Nanobody design against a Nanohaloarchaea glutaredoxin

The target was a glutaredoxin from Candidatus Nanohaloarchaea, a member of a family of small thiol redox proteins. The site comprised the helix beginning at its CPYC motif and the neighboring loops.

Target sequence: MKEDTRTDKERKQGQSNSEKHGIKVYTTPSCPYCHKLKNWLDENGYVYSEYDVSSNREKAKEMYERTGEKGVPQTFVDGNEIIGFKPSRIKQVVESQ

Starting nanobody sequence: EVQLVESGGGLVQPGGSLRLSCAASGRTSSVVAYGWFRQAPGQEREFVALIIVDDGSTDYSDSAKGRFTISRDNAKNTVYLQMNSLKPEDTGVYFCAAAEAGHYEYNYWGQGTQVTVSS

Modelled complex:
């Protein structure tokens, strides 16, 4: 433990990691699990970008080309493609890398 | 399975209100969300509103926000759509839908109820 140097580097790295991770969530407005996932992300203080694949054909194509799956939600973070409602998996990727 | 029967549609003047009902029956214990969709002639089916069963949280399309309210009566297994300040562009067939646990999209649909807003 860096006792009196504070955990500033760890806190700043945590904030910086969240920003650098660039969590991207692919959703549709009608998607129940997308709604649940966004609520979980908000409650846990994650910063993310959301792409509505029902109205953004480029992002829908990007999602399908990367995963082979059309279903939402999908979460892209640090080269990981997480298909479905899997908040524990997102936490593992962000926190263990 | 899950059966959904909509009611409450009709003819209404612009600025008016309607309350749609969706009676759910069958194996409803596996449903995680209900939704309302609508379809106008010559157009694709459009999302209107959803409600999550376990926490009651809701979400709406941009066109529905501020005018429509989705709600659910747990005791009656009935989902409602209160539609206020209706406009001619709200005209269409309104469908109730249900999403089962393990499904990421709605897998049960009702037959629909007609809503006509005549200017």
């Amino acid at each position: 433990m860096k006792e009196d140097t504070r955990t500033d580097k760890e806190r700043k790295q945590g904030q910086s990691n969240s920003e650098k991770h660039g969590i991207k969530v692919y959703t549709t407005p009608s998607c129940p699990y997308c709604h649940k996932l966004k609520n979980w992300l908000d409650e846990n203080g994650y910063v993310y970008s959301e792409y509505d694949v029902s109205s953004n054909r480029e992002k829908a194509k990007e999602m399908y080309e990367r995963t082979g799956e059309k279903g939402v939600p999908q979460t892209f973070v640090d080269g990981n493609e997480i298909i479905g409602f899997k908040p524990s998996r997102i936490k593992q990727v962000v926190e263990s890398q | 399975e899950v059966q959904l029967v909509e009611s409450g549609g009709g003819l209404v003047q612009p600025g008016g209100s309607l309350r749609l009902s969706c009676a759910a029956s069958g194996r409803t214990s596996s449903v995680v969300a209900y939704g309302w969709f609508r379809q106008a002639p010559g157009q694709e089916r459009e999302f209107v509103a959803l409600i999550i069963v376990d926490d009651g949280s809701t979400d709406y399309s941009d066109s529905a926000k501020g005018r429509f309210t989705i709600s659910r009566d747990n005791a009656k297994n009935t989902v409602y759509l209160q539609m206020n300040s209706l406009k001619p562009e709200d005209t269409g067939v309104y469908f109730c839908a249900a999403a089962e646990a393990g499904h990421y999209e709605y897998n049960y649909w009702g037959q629909g109820t007609q809503v006509t807003v005549s200017s």

All structures and outcomes below were computed, and none was checked by experiment. Numbering runs sequentially along each chain, without antibody conventions. Each trial modified the best design so far, called the reference, and was compared with it.

Initially, the binder's F37, F47, L50 and Y106 surrounded target S30, while its V32 and A33 lay against target Y33 and P32, respectively. CDR2 reached target H35 and K36.

Trial 1, I52→F/T58→Y/D59→T/H103→E, ranked lower. Binder I52 had rested against target P32, H35 and K36, and binder D59 against H35, while the other replaced residues were peripheral. The variant could not be placed reliably, and no single replacement could be blamed.

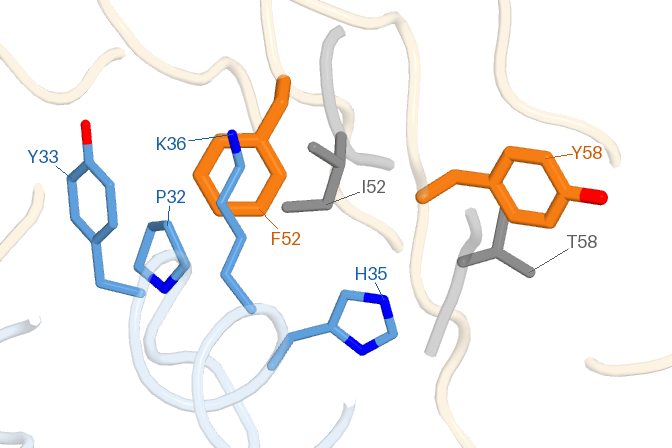
I52→F and T58→Y near target P32, Y33, H35 and K36, with old side chains gray, new ones orange and target residues blue. Each close-up shows one of several predicted models, with close polar atoms joined by dashes; the text goes by what most predictions agree on, which may be fewer bonds.

In trial 2, L50→P/Y104→F was disfavored by the calculation. Binder L50 had touched target S30, and binder Y104 had lain against target Y33 and G84. The variant's position was uncertain, so the effects of shortening one side chain and removing the other's hydroxyl could not be traced.

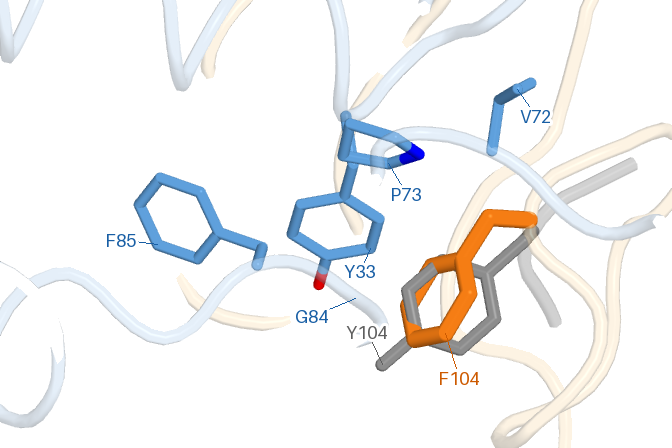
Y104→F with target Y33, V72, P73, G84 and F85.

Y104→W/Y106→E, in trial 3, was predicted to be harmful. Binder Y106 had hydrogen-bonded to the backbone of target S30 and packed against S30 and P32. Glutamate offers no ring for such packing, though the bulkier tryptophan may also have contributed. No dependable complex emerged.

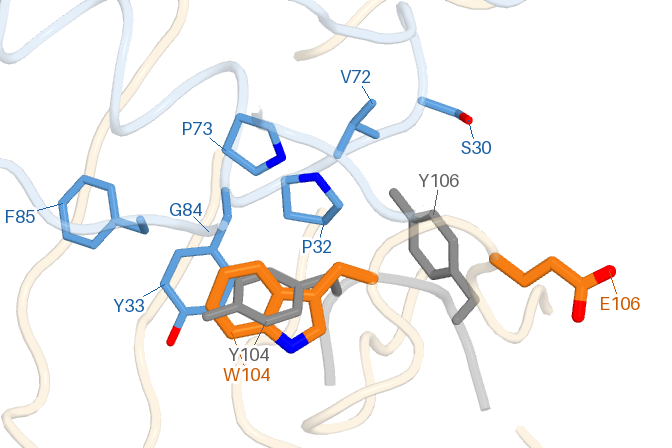
Y104→W and Y106→E with target S30, P32, Y33 and nearby residues.

Trial 4, A99→V/Y104→F, ranked higher and became the reference. Binder A99 had only grazed target P32, whereas valine packed against it, plausibly because its extra methyl groups reached the nonpolar ring. Binder F104 lost the tyrosine's contact with target Y33 and only brushed G84. Valine looked the likelier contributor, but this trial did not separate the two.

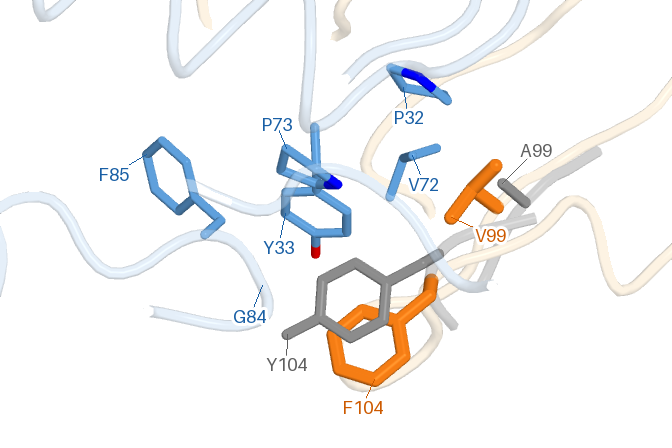
A99→V and Y104→F with target P32, Y33, V72, P73, G84 and F85.

Predicted affinity was lower with D54→L in trial 5. Binder D54 had formed a salt bridge with target K36, while leucine found no stable partner, and binder V32 also lost contact with target Y33. Removing the charge that paired with the lysine probably explained the decline.

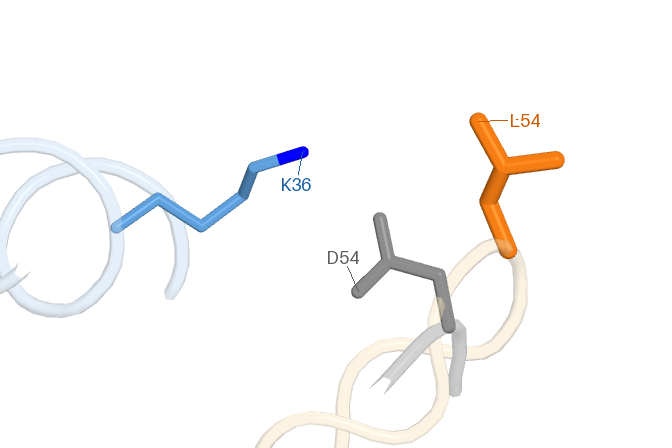
D54→L beside target K36.

In trial 6, L50→P was favored by the calculation and was carried forward. The leucine had contacted target S30 and H35; proline instead met P32 and H35, and the binder shifted. Its I52 moved from target H35 to Y33, its F104 reached target G71, and its S57 lost a hydrogen bond to H35. The salt bridge to target K36 passed from binder D54 to D55.

The compact proline may have allowed a better seating on the helix. This design differed from that of trial 2 only by V99, so the benefit apparently depended on that valine.

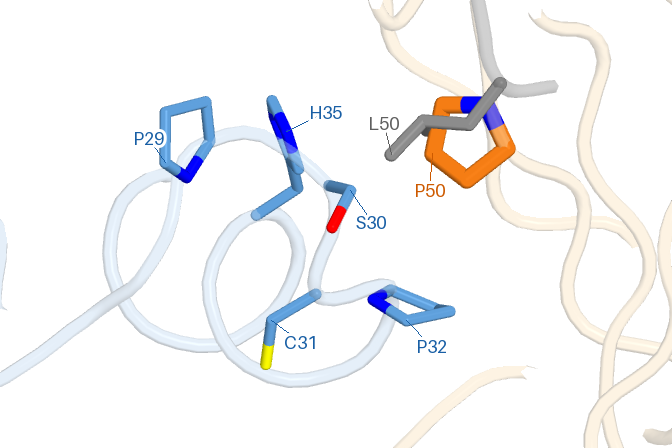
L50→P with target P29, S30, C31, P32 and H35.

Trial 7, Y106→L, ranked far lower. Leucine could neither repeat the tyrosine's hydrogen bond to the target S30 backbone nor present a flat ring to S30 and P32, and the binder had no trustworthy placement. A nonpolar side chain alone seemed insufficient here.

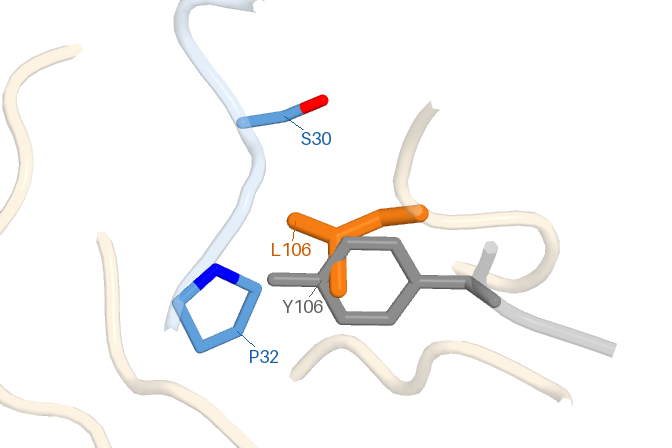
Y106→L beside target S30 and P32.

D55→Y/Y106→L was strongly disfavored in trial 8. It removed the groups that bonded to target K36 and S30, leaving the complex unresolved. Since Y106→L had been so costly alone, this said little about binder position 55.

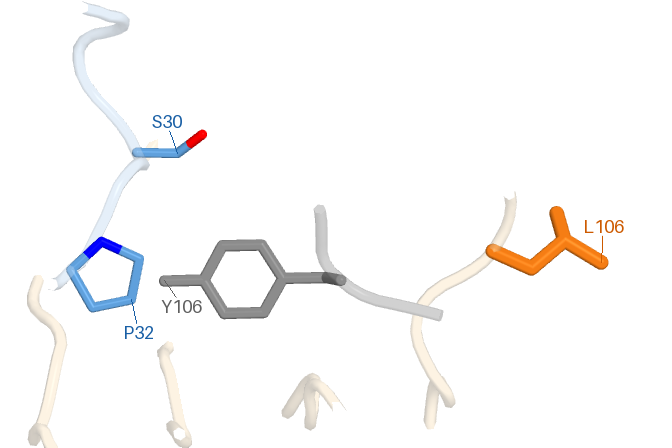
Y106→L beside target S30 and P32, with the variant overlaid on the earlier design's pose.

Predicted affinity was much lower in trial 9, with D55→Y/T58→S. Binder T58 had only skimmed target N39, whereas binder D55 had paired with target K36. The lost charge was therefore the likelier cause, although no reliable structure was available to support this.

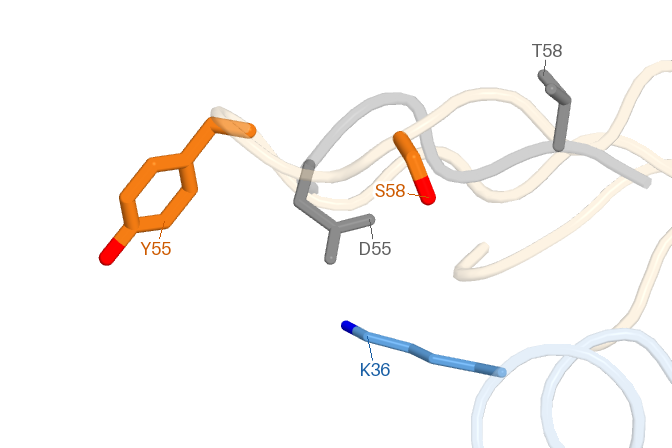
D55→Y and T58→S with target K36.

Trial 10 combined D55→T/D59→Y and was predicted to be very harmful. Besides giving up the salt bridge to target K36, it put a large ring in place of binder D59, which had packed against and hydrogen-bonded to target H35. The binder's placement became uncertain, and either replacement could have been responsible.

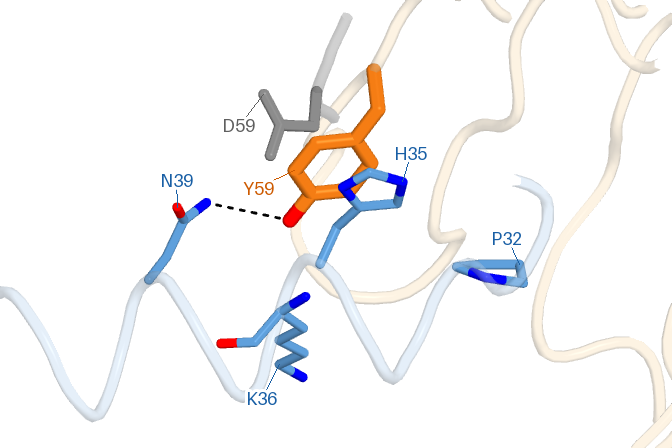
D59→Y with target P32, H35, K36 and N39.

In trial 11, I52→Y/V99→W/F104→Y/Y106→M ranked far below the reference. Binder positions 52, 99 and 106 had all bordered target P32, and F104 had touched target G71. Larger rings may have crowded the proline, and methionine lacked the tyrosine's hydroxyl, but no credible arrangement emerged to distinguish these explanations.

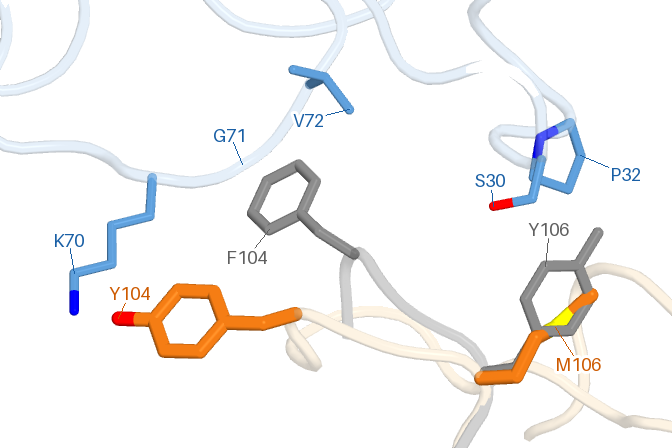
F104→Y and Y106→M with target S30, P32, K70, G71 and V72, overlaid on the earlier design's pose.

The calculation strongly disfavored D59→N in trial 12. Asparagine kept both the hydrogen bond and the packing with target H35, though binder P50 lost its contact with that histidine. The contacts did not explain so large a drop. Because the two side chains are similar in shape, the negative charge may have mattered near target H35 and K36.

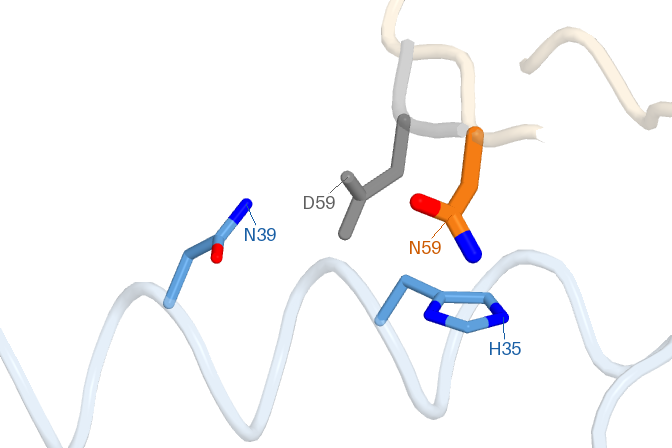
D59→N beside target H35 and N39.

Trial 13, I52→R/S57→E/T58→Y/F104→I, gave much lower predicted affinity. Binder I52 had packed against target P32, Y33 and K36, so arginine may have brought an unwelcome positive charge near the lysine. Binder F104 also gave up the ring that met target G71, while S57 and T58 had been marginal. The geometry was too uncertain to assign a cause.

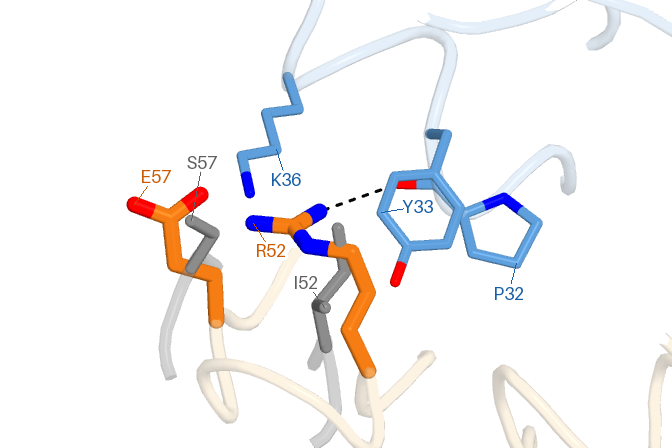
I52→R and S57→E with target P32, Y33 and K36.

V31→T/V53→T/D54→L/A101→P, in trial 14, was predicted to be helpful and became the reference. None of these positions had held a lasting target contact, and afterward only binder L54 lightly touched target Y33. Elsewhere, binder D59 gained a hydrogen bond to target N39, V99 packed against target P32, and F104 reached target V72.

The benefit thus seemed indirect, perhaps through loop shape, and could not be credited to one replacement. Unlike in trial 5, D54→L cost no salt bridge, because binder D55 now held it.

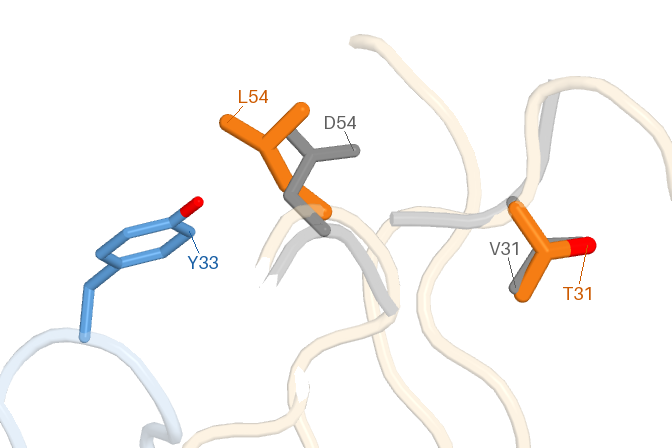
D54→L and V31→T with target Y33.

Trial 15, I52→K/F104→L, ranked much lower and yielded no convincing complex. Lysine put a positive charge where isoleucine had packed beside target K36, and leucine replaced a ring that had covered target K70, G71 and V72. Repulsion, poorer packing or both may have been at work.

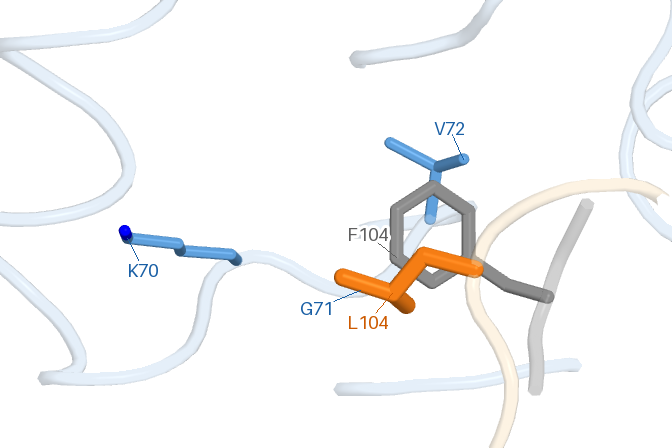
F104→L with target K70, G71 and V72, overlaid on the earlier design's pose.

In trial 16, D55→Q/T58→S was predicted to be very harmful, and the binder's orientation was unresolved. Glutamine is polar but cannot form the aspartate's salt bridge with target K36. This again suggested a need for charge, although T58→S, beside target N39, was shared with trial 9 and could not be excluded.

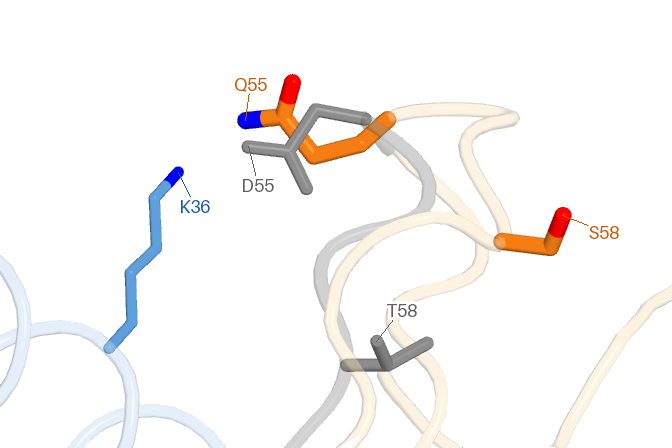
D55→Q and T58→S with target K36, overlaid on the earlier design's pose.

Predicted affinity was far lower for P50→E/L54→F in trial 17. Binder P50 had sat against target P32 and H35, where a longer, charged side chain might fit poorly, while binder L54 had made only glancing contact with target Y33. No reliable placement was found, and neither replacement was isolated.

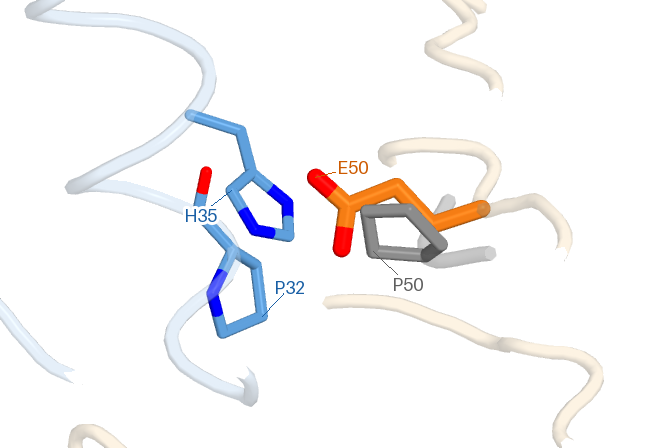
P50→E beside target P32 and H35.

Trial 18, P50→L, was strongly disfavored by the calculation. Leucine still contacted target P32 and H35 and also reached K36, which gained a hydrogen bond from binder S57 and a salt bridge from binder D59. However, binder V32 lost target Y33, and binder F47 lost target P29 and S30. The larger side chain apparently unseated packing that the new polar contacts could not make up for.

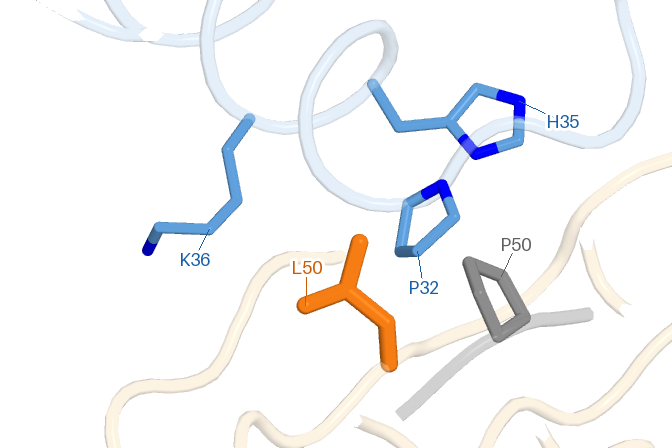
P50→L with target P32, H35 and K36.

The best design overall was that of trial 14, which ranked far higher than the start and had a confidently predicted interface. It carried V31→T/L50→P/V53→T/D54→L/A99→V/A101→P/Y104→F.

Final nanobody sequence: EVQLVESGGGLVQPGGSLRLSCAASGRTSSTVAYGWFRQAPGQEREFVAPIITLDGSTDYSDSAKGRFTISRDNAKNTVYLQMNSLKPEDTGVYFCAAVEPGHFEYNYWGQGTQVTVSS

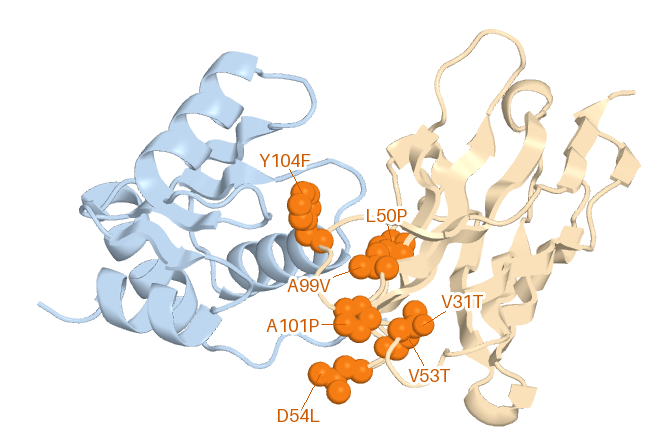
The final complex, with the target pale blue, the binder pale orange and side chains that differ from the start as orange spheres.

The predictions favored compact nonpolar side chains around target P32, supplied by binder A33, P50, I52 and V99, with proline helping only in designs containing V99. At target S30 they favored binder Y106, with its ring and hydrogen bond to the target backbone. Binder F37 and F47 also packed there, and binder E105 hydrogen-bonded to target T28 and S30, though these three were never varied. Binder F104 covered target K70 to V72, but its contribution was not isolated.

Along the helix, the predictions favored acidic partners: binder D59 for target H35 and N39, and an aspartate for target K36, first at binder position 54 and later at 55. The clearest things to avoid were leucine at 106, asparagine at 59, a return to leucine at 50, and removal of the acid paired with K36. Large rings or positive charges at 52 were also disfavored, though only in combination with other replacements.